Researcher: An exposed tyrosine sits on a strand of our target, dihydrodipicolinate reductase from unclassified Rhodospirillaceae, and a 69-residue helical minibinder is modelled against it.

Target: MRTVVPILIYLVLSFSAQASSEFLTSKEIKNRVAAGPLMIKSSADYEFPVELTILANGSLEGVSANGYYDVGRWWIKGDLLCHKWDSWFDGFRKCYGVAVKTDALELEKPTSLNFTKGKTRLK

Starting binder: QQPFSERVIEELYRLMARARRLRAERAGGGGDREAERAIKRQMQRVLRGMSSEARAYMFRQALERLSQQ

Structure prediction before any mutation:
């Protein structure tokens, strides 16, 4: 009696392709922001969801879901997007991976499994 | 005559554009942090009395408009 062995093979191939596209590299972030202001969503560490816009000149702007606005600076460290707001988080520096989601880019806390080259330490 | 929401979005857009210019000057070694703070105060005045949802909507529309340039 034969069972469905080919299905497992297709699932393995699909899983491998998804893993390779989970996070943007530094080059991909730079290329996207060079084409114009880049919008990224975040709820990592934020009390409310935030929509960030980063600019090629290192500027950062953001709007929270509860109706606040702030500005700041961003930069790349390894494959992480680091930022510092004028007000939010008391101006502490924070660094995140930029994850590719179905309909958005999102900030996510880095893990060792997702970043093989980065040597960034969160503060 | 423009609707009220459009006047608010347009004013926020202009304030954000001015803030972007001031931030660019600050990165070059110049800058006027008091002017930037004054812009933020004016944004608060423009949005006075609005709900959190309305404020978020107005900010998002202004920022999207500015980012499409």
């Amino acid at each position: 009696m034969r069972t469905v062995v080919p299905i497992l093979i297709y699932l393995v191939l699909s899983f491998s392709a998804q893993a390779s596209s989970e996070f943007l590299t530094s080059k991909e972030i730079k290329n996207r922001v060079a084409a114009g202001p880049l919008m990224i969503k975040s709820s990592a560490d934020y009390e409310f969801p935030v929509e960030l816009t980063i600019l090629a000149n290192g500027s950062l702007e953001g709007v929270s879901a509860n109706g606040y606005y702030d500005v700041g600076r961003w930069w790349i460290k390894g494959d992480l997007l680091c930022h510092k707001w004028d007000s939010w988080f008391d101006g502490f520096r924070k660094c995140y991976g930029v994850a590719v989601k179905t309909d958005a880019l999102e900030l996510e806390k880095p893990t060792s499994l997702n970043f093989t080259k980065g040597k960034t330490r969160l503060k | 005559q423009q609707p009220f929401s459009e006047r608010v979005i347009e004013e926020l857009y202009r304030l954000m554009a001015r803030a972007r210019r001031l931030r660019a000057e600050r990165a070059g070694g110049g800058g006027d942090r008091e002017a930037e703070r004054a812009i933020k105060r004016q944004m608060q005045r423009v949005l006075r009395g609005m709900s959190s949802e309305a404020r978020a909507y107005m900010f998002r529309q202004a920022l999207e408009r500015l980012s499409q340039q």

What holds them together?

Modeller: Every structure and outcome here is a prediction, with no binding measurements behind it. The binder's Met16, Met43 and Phe59, one from each helix, gather around that tyrosine, the target's Tyr69. Binder Arg20 and Lys40 form salt bridges with target Glu61 and Asp70. Each design is compared with the parent, the best so far.

Researcher: Would ordering M16N with F59W give me a better binder?

Modeller: No, a far worse one is predicted, with no reliable pose. Both mutations alter the pocket around target Tyr69, one adding polarity and the other bulk, so neither can be blamed alone.

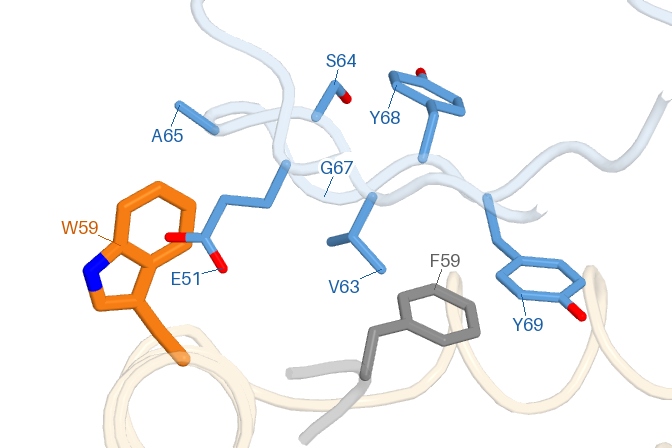
F59W is overlaid on the parent's pose near target Val63 and Tyr69, with the old side chain gray, the new one orange and target residues blue. Each close-up shows one of several predicted models, with close polar atoms joined by dashes; some don't hold up in repeat predictions, and the text doesn't count them.

Researcher: If we make R23H in helix 1, do we lose affinity?

Modeller: Yes, predicted affinity falls. Histidine keeps arginine's contact with target Val71 and adds Gly72, but binder Arg20 stops packing against target Glu61. New salt bridges to target Asp86 appear too, so the contacts don't readily explain the loss.

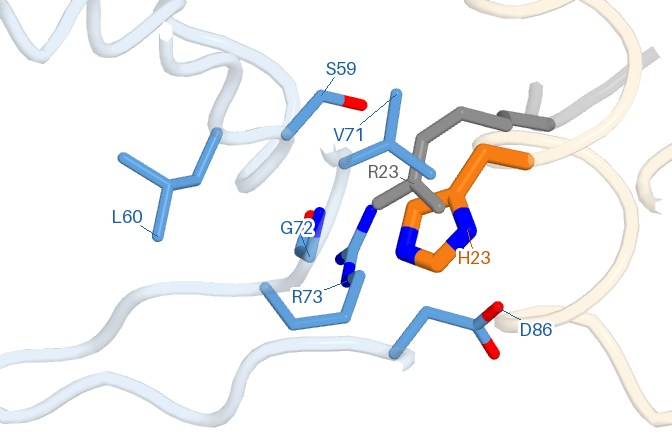
R23H is shown with target Val71, Gly72 and Asp86.

Researcher: Following M16S alone, how does the binder compare with the parent?

Modeller: It is predicted to bind far worse, and no longer docks convincingly. Small, polar serine probably cannot cover the target's Tyr69 ring as methionine does.

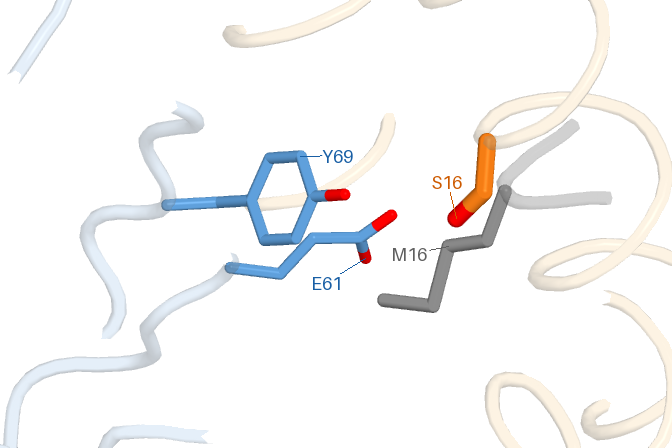
M16S is shown with target Glu61 and Tyr69.

Researcher: Is L63Y, in helix 3, expected to enhance or reduce affinity?

Modeller: To reduce it. Leucine only grazes target Thr53, Glu61 and Val63. Tyrosine packs against Val63, but binder Arg60 loses contact with target Glu51. A rigid ring may fit this stretch of sheet poorly.

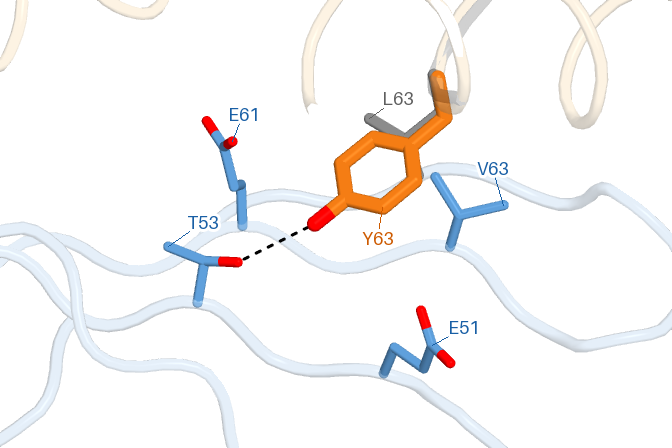
L63Y is shown near target Glu51 and Val63, with the old binder overlaid on the new pose.

Researcher: Would ordering L63M give me a better binder?

Modeller: Yes, by prediction, and it becomes the parent. Methionine turns leucine's glancing contacts into packing against target Glu51, Glu61, Gly62 and Val63, although binder Arg20 loses its packing on Glu61. A flexible, unbranched chain can presumably lie along the strands.

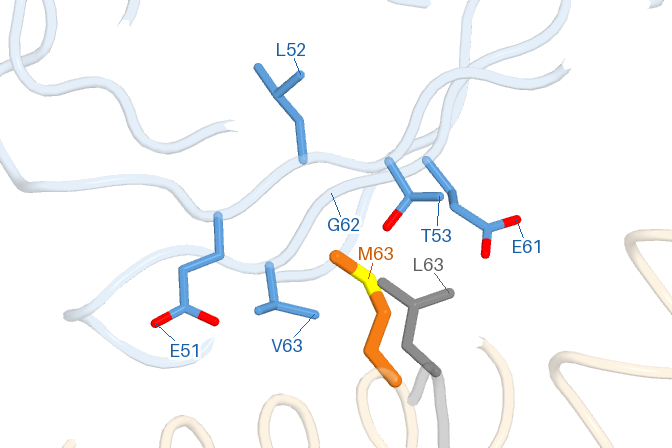
L63M is shown with target Glu51, Glu61, Gly62 and Val63.

Researcher: If we make M43N and M63S, do we lose affinity?

Modeller: Yes, predicted affinity falls steeply, and the pose becomes uncertain. Short polar residues replace the methionines covering target Tyr69 and the patch around Val63. Lost nonpolar packing is the likely cause, at either site or both.

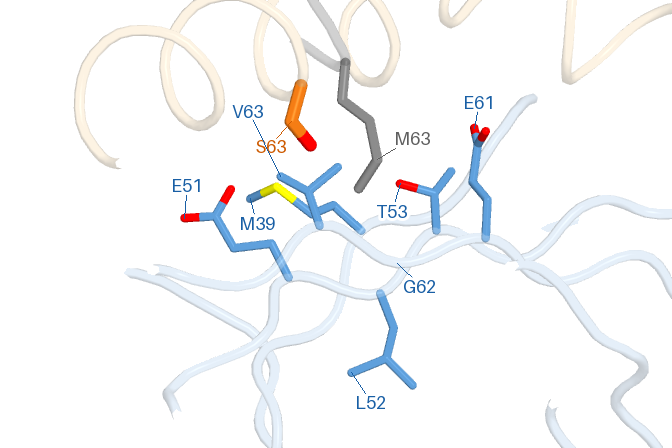
M63S is shown with target Glu51, Glu61 and Val63.

Researcher: Following L66N, how does binding compare?

Modeller: It is predicted to be far worse, with no dependable pose. Binder Leu66 only brushes target Glu61, so its contacts don't explain this. Asparagine, a poor helix former, may unsettle helix 3.

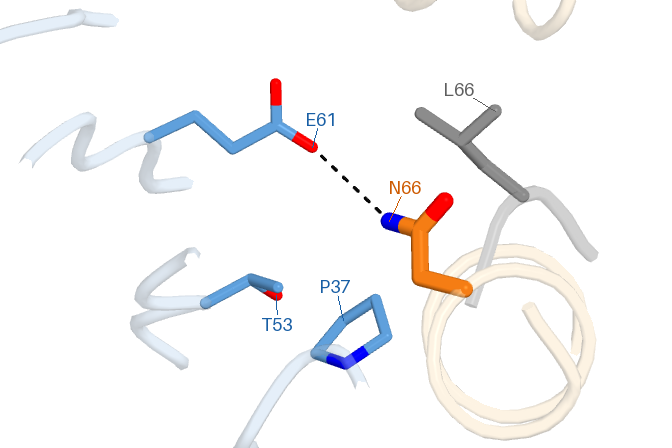
L66N is shown with target Pro37, Thr53 and Glu61.

Researcher: Is S67R expected to enhance or reduce affinity?

Modeller: To enhance it, so it joins L63M in the parent. Serine scarcely reaches target Thr53. Arginine packs against target Met39 and Thr53, hydrogen-bonds to Thr53 and forms a salt bridge with Glu51. Its long stem and charged tip seem to suit this mixed surface. Binder Arg23 also gains packing on target Glu61.

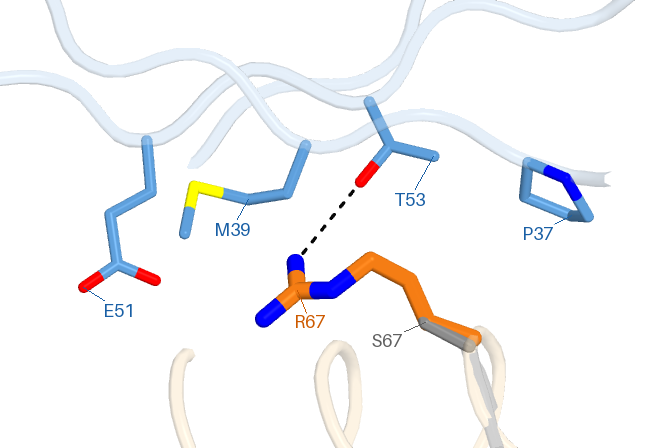
S67R is shown with target Met39, Glu51 and Thr53.

Researcher: Would ordering M16I give me a better binder?

Modeller: No, a much worse one in the model. Isoleucine still touches target Tyr69, but binder Phe59 loses target Tyr68, Arg23 loses its packing on Glu61, and Arg67 its bridge to Glu51. Branching beside the backbone may shift how the helices sit.

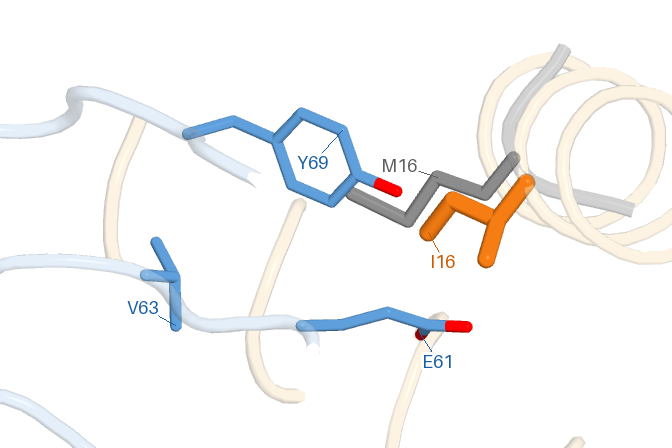
M16I is shown with target Glu61, Val63 and Tyr69.

Researcher: If we make M63I, do we lose affinity?

Modeller: Yes, a great deal, as modelled. Of methionine's partners on the target, isoleucine keeps only Val63, and binder Arg67 stops packing against target Thr53. Hydrophobicity apparently isn't enough without reach and flexibility.

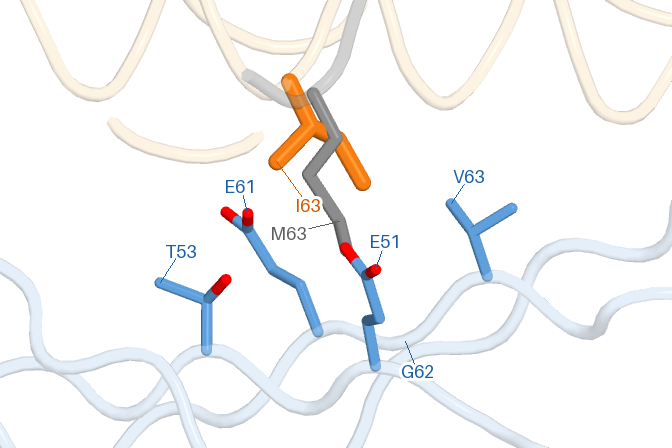
M63I is shown with target Thr53, Glu61 and Val63.

Researcher: Following A19P with R23Q, how does the binder compare?

Modeller: It is expected to bind far worse, and finds no convincing pose. Proline probably disrupts helix 1 where alanine skims target Tyr69, while glutamine gives up the charge that pairs binder Arg23 with target Glu61. Their effects can't be separated.

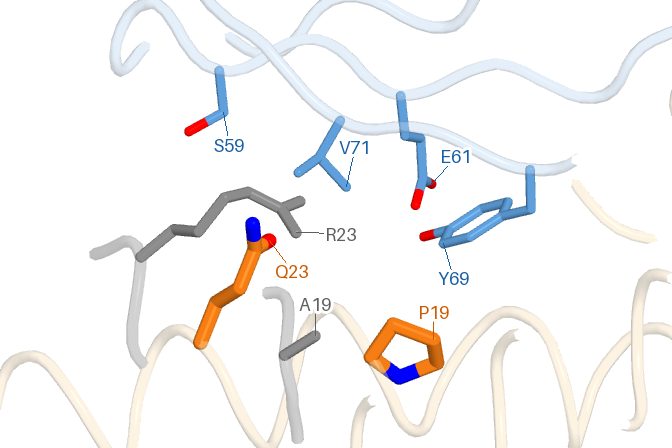
A19P and R23Q are shown with target Glu61, Tyr69 and Val71.

Researcher: Is M16V expected to enhance or reduce affinity?

Modeller: To reduce it sharply. Valine still meets target Tyr69, but binder Phe59 loses target Gly67 and Tyr68, and Arg23 its packing on Glu61. As with isoleucine, touching the ring seems insufficient without methionine's shape.

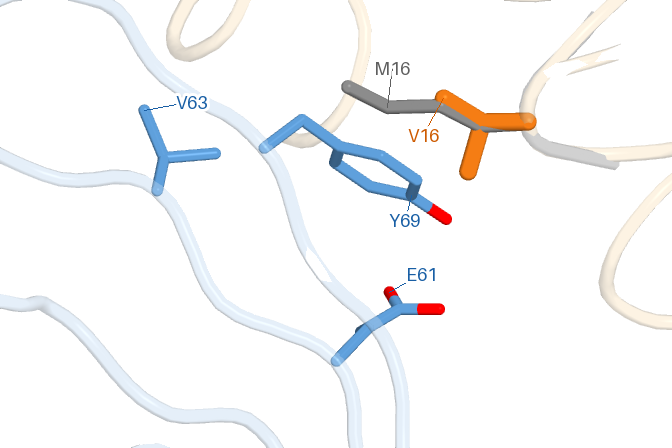
M16V is shown with target Glu61, Val63 and Tyr69.

Researcher: Would ordering K40E, in helix 2, give me a better binder?

Modeller: No, the prediction is a worse one. Lysine's salt bridge with target Asp70 disappears, and glutamate merely grazes target Val71. A negative charge is probably unwelcome near Asp70 and Asp86.

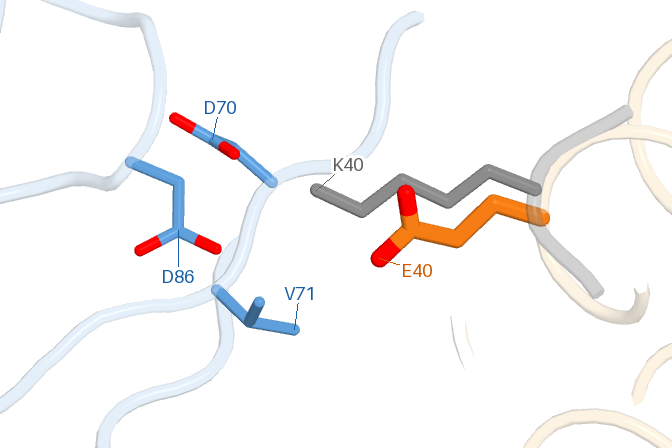
K40E is shown with target Asp70, Val71 and Asp86.

Researcher: If we make R20Q, do we lose affinity?

Modeller: Yes, computed affinity falls. Glutamine keeps the packing against target Leu55, but trades the salt bridge with Glu61 for a hydrogen bond, and binder Arg23 no longer packs there. That suggests the charge matters.

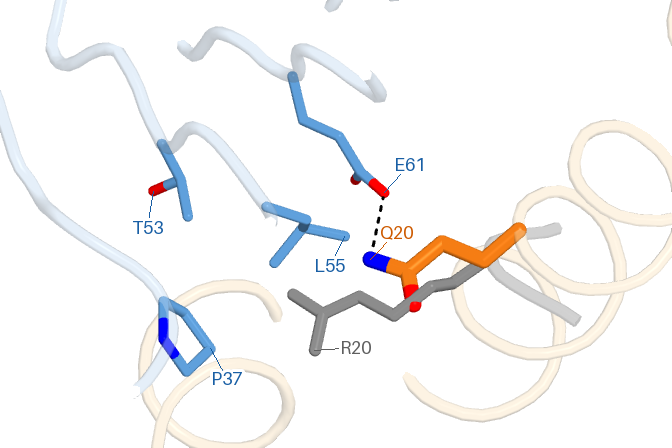
R20Q is shown with target Leu55 and Glu61.

Researcher: Following R23E with K40R, how does binding compare?

Modeller: It is predicted to be much worse. Binder Glu23 loses arginine's bridge to target Glu61 and only skims Ser59 and Val71 to Arg73. Binder Arg40 packs against target Tyr69 and pairs with Asp86 instead of Asp70. Charge reversal near acidic residues is a plausible cause, but neither mutation is isolated.

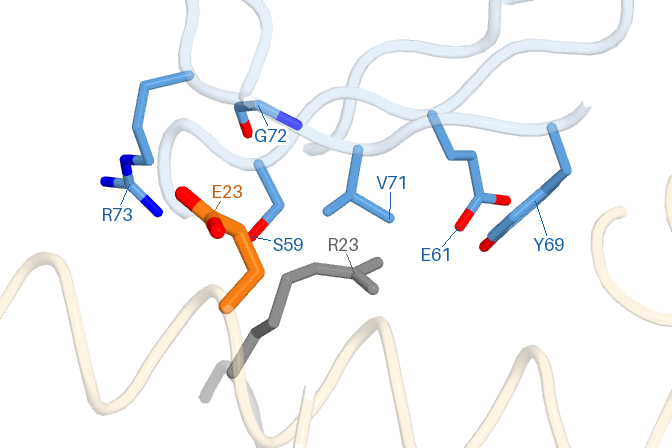
R23E is shown with target Glu61, Val71 and Arg73.

Researcher: Is A56L expected to enhance or reduce affinity?

Modeller: To reduce it greatly. Leucine touches target Ala65 just as alanine does, while the salt bridge to target Glu51 passes from binder Arg67 to Arg60. The extra bulk may displace helix 3.

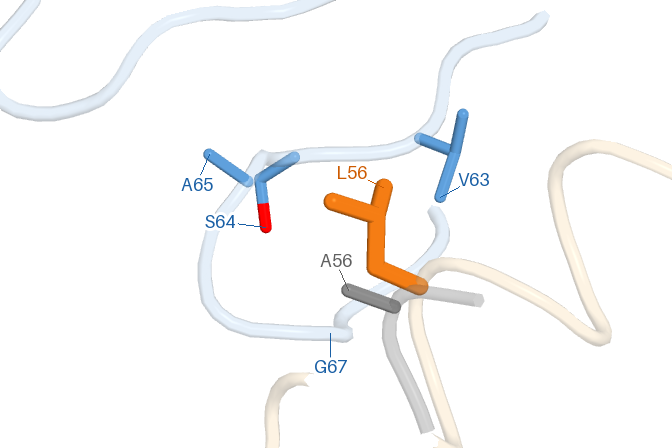
A56L is shown with target Val63, Ala65 and Gly67.

Researcher: Would ordering R23Y with F59L give me a better binder?

Modeller: Yes, a better one is predicted, and both are kept. Binder Tyr23 gives up target Glu61 but spreads across Val71, Gly72, Arg73 and Asp86. Binder Leu59 retains target Val63, Gly67 and Tyr68 while losing Tyr69. Binder Arg26 also gains a bridge to target Asp86, and Lys40 a hydrogen bond to Ser87. The broad ring may help, but neither mutation can take sole credit.

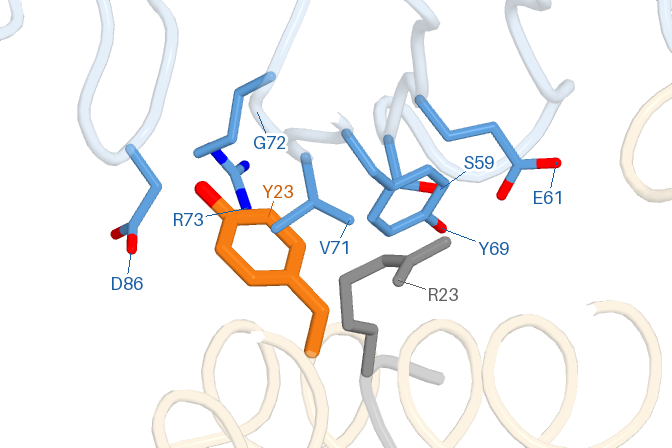
R23Y is shown with target Val71, Gly72, Arg73 and Asp86.

Researcher: Which design is best overall?

Modeller: The one carrying R23Y, F59L, L63M and S67R, predicted to bind far better than the start, with a confidently modelled interface.

Final binder: QQPFSERVIEELYRLMARARRLYAERAGGGGDREAERAIKRQMQRVLRGMSSEARAYMLRQAMERLRQQ

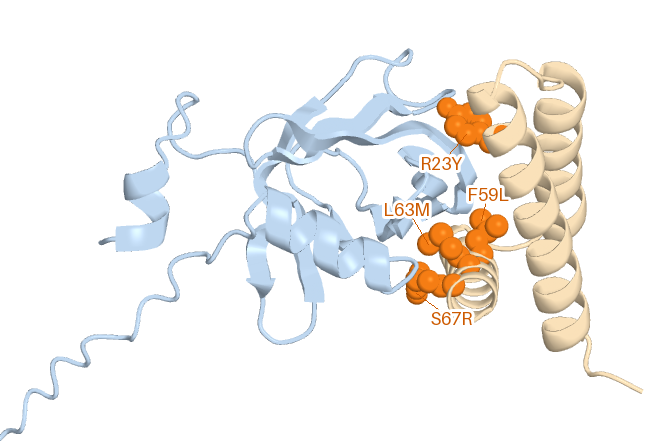
The final complex shows the target in pale blue, the binder in pale orange and the mutated side chains as orange spheres.

Researcher: What does this target want from a binder?

Modeller: The predictions favor flexible, unbranched methionines at binder position 16, against target Tyr69, and at 63, across Glu51 and Glu61 to Val63. Binder Met43 also covers Tyr69, though its role is never isolated. They favor a small residue at 56 facing target Ala65, leucine kept at 66, and Tyr23 together with Leu59.

Around that core, they favor long, positive side chains: binder Arg20 for target Glu61, Lys40 for Asp70 and Asp86, and Arg67, which finally rests on Pro37, Met39 and Thr53 without its Glu51 bridge.

They disfavor short polar or beta-branched replacements for those methionines, tyrosine at 63, histidine at 23, bulk at 56, a negative charge at 40, and probably proline within helix 1.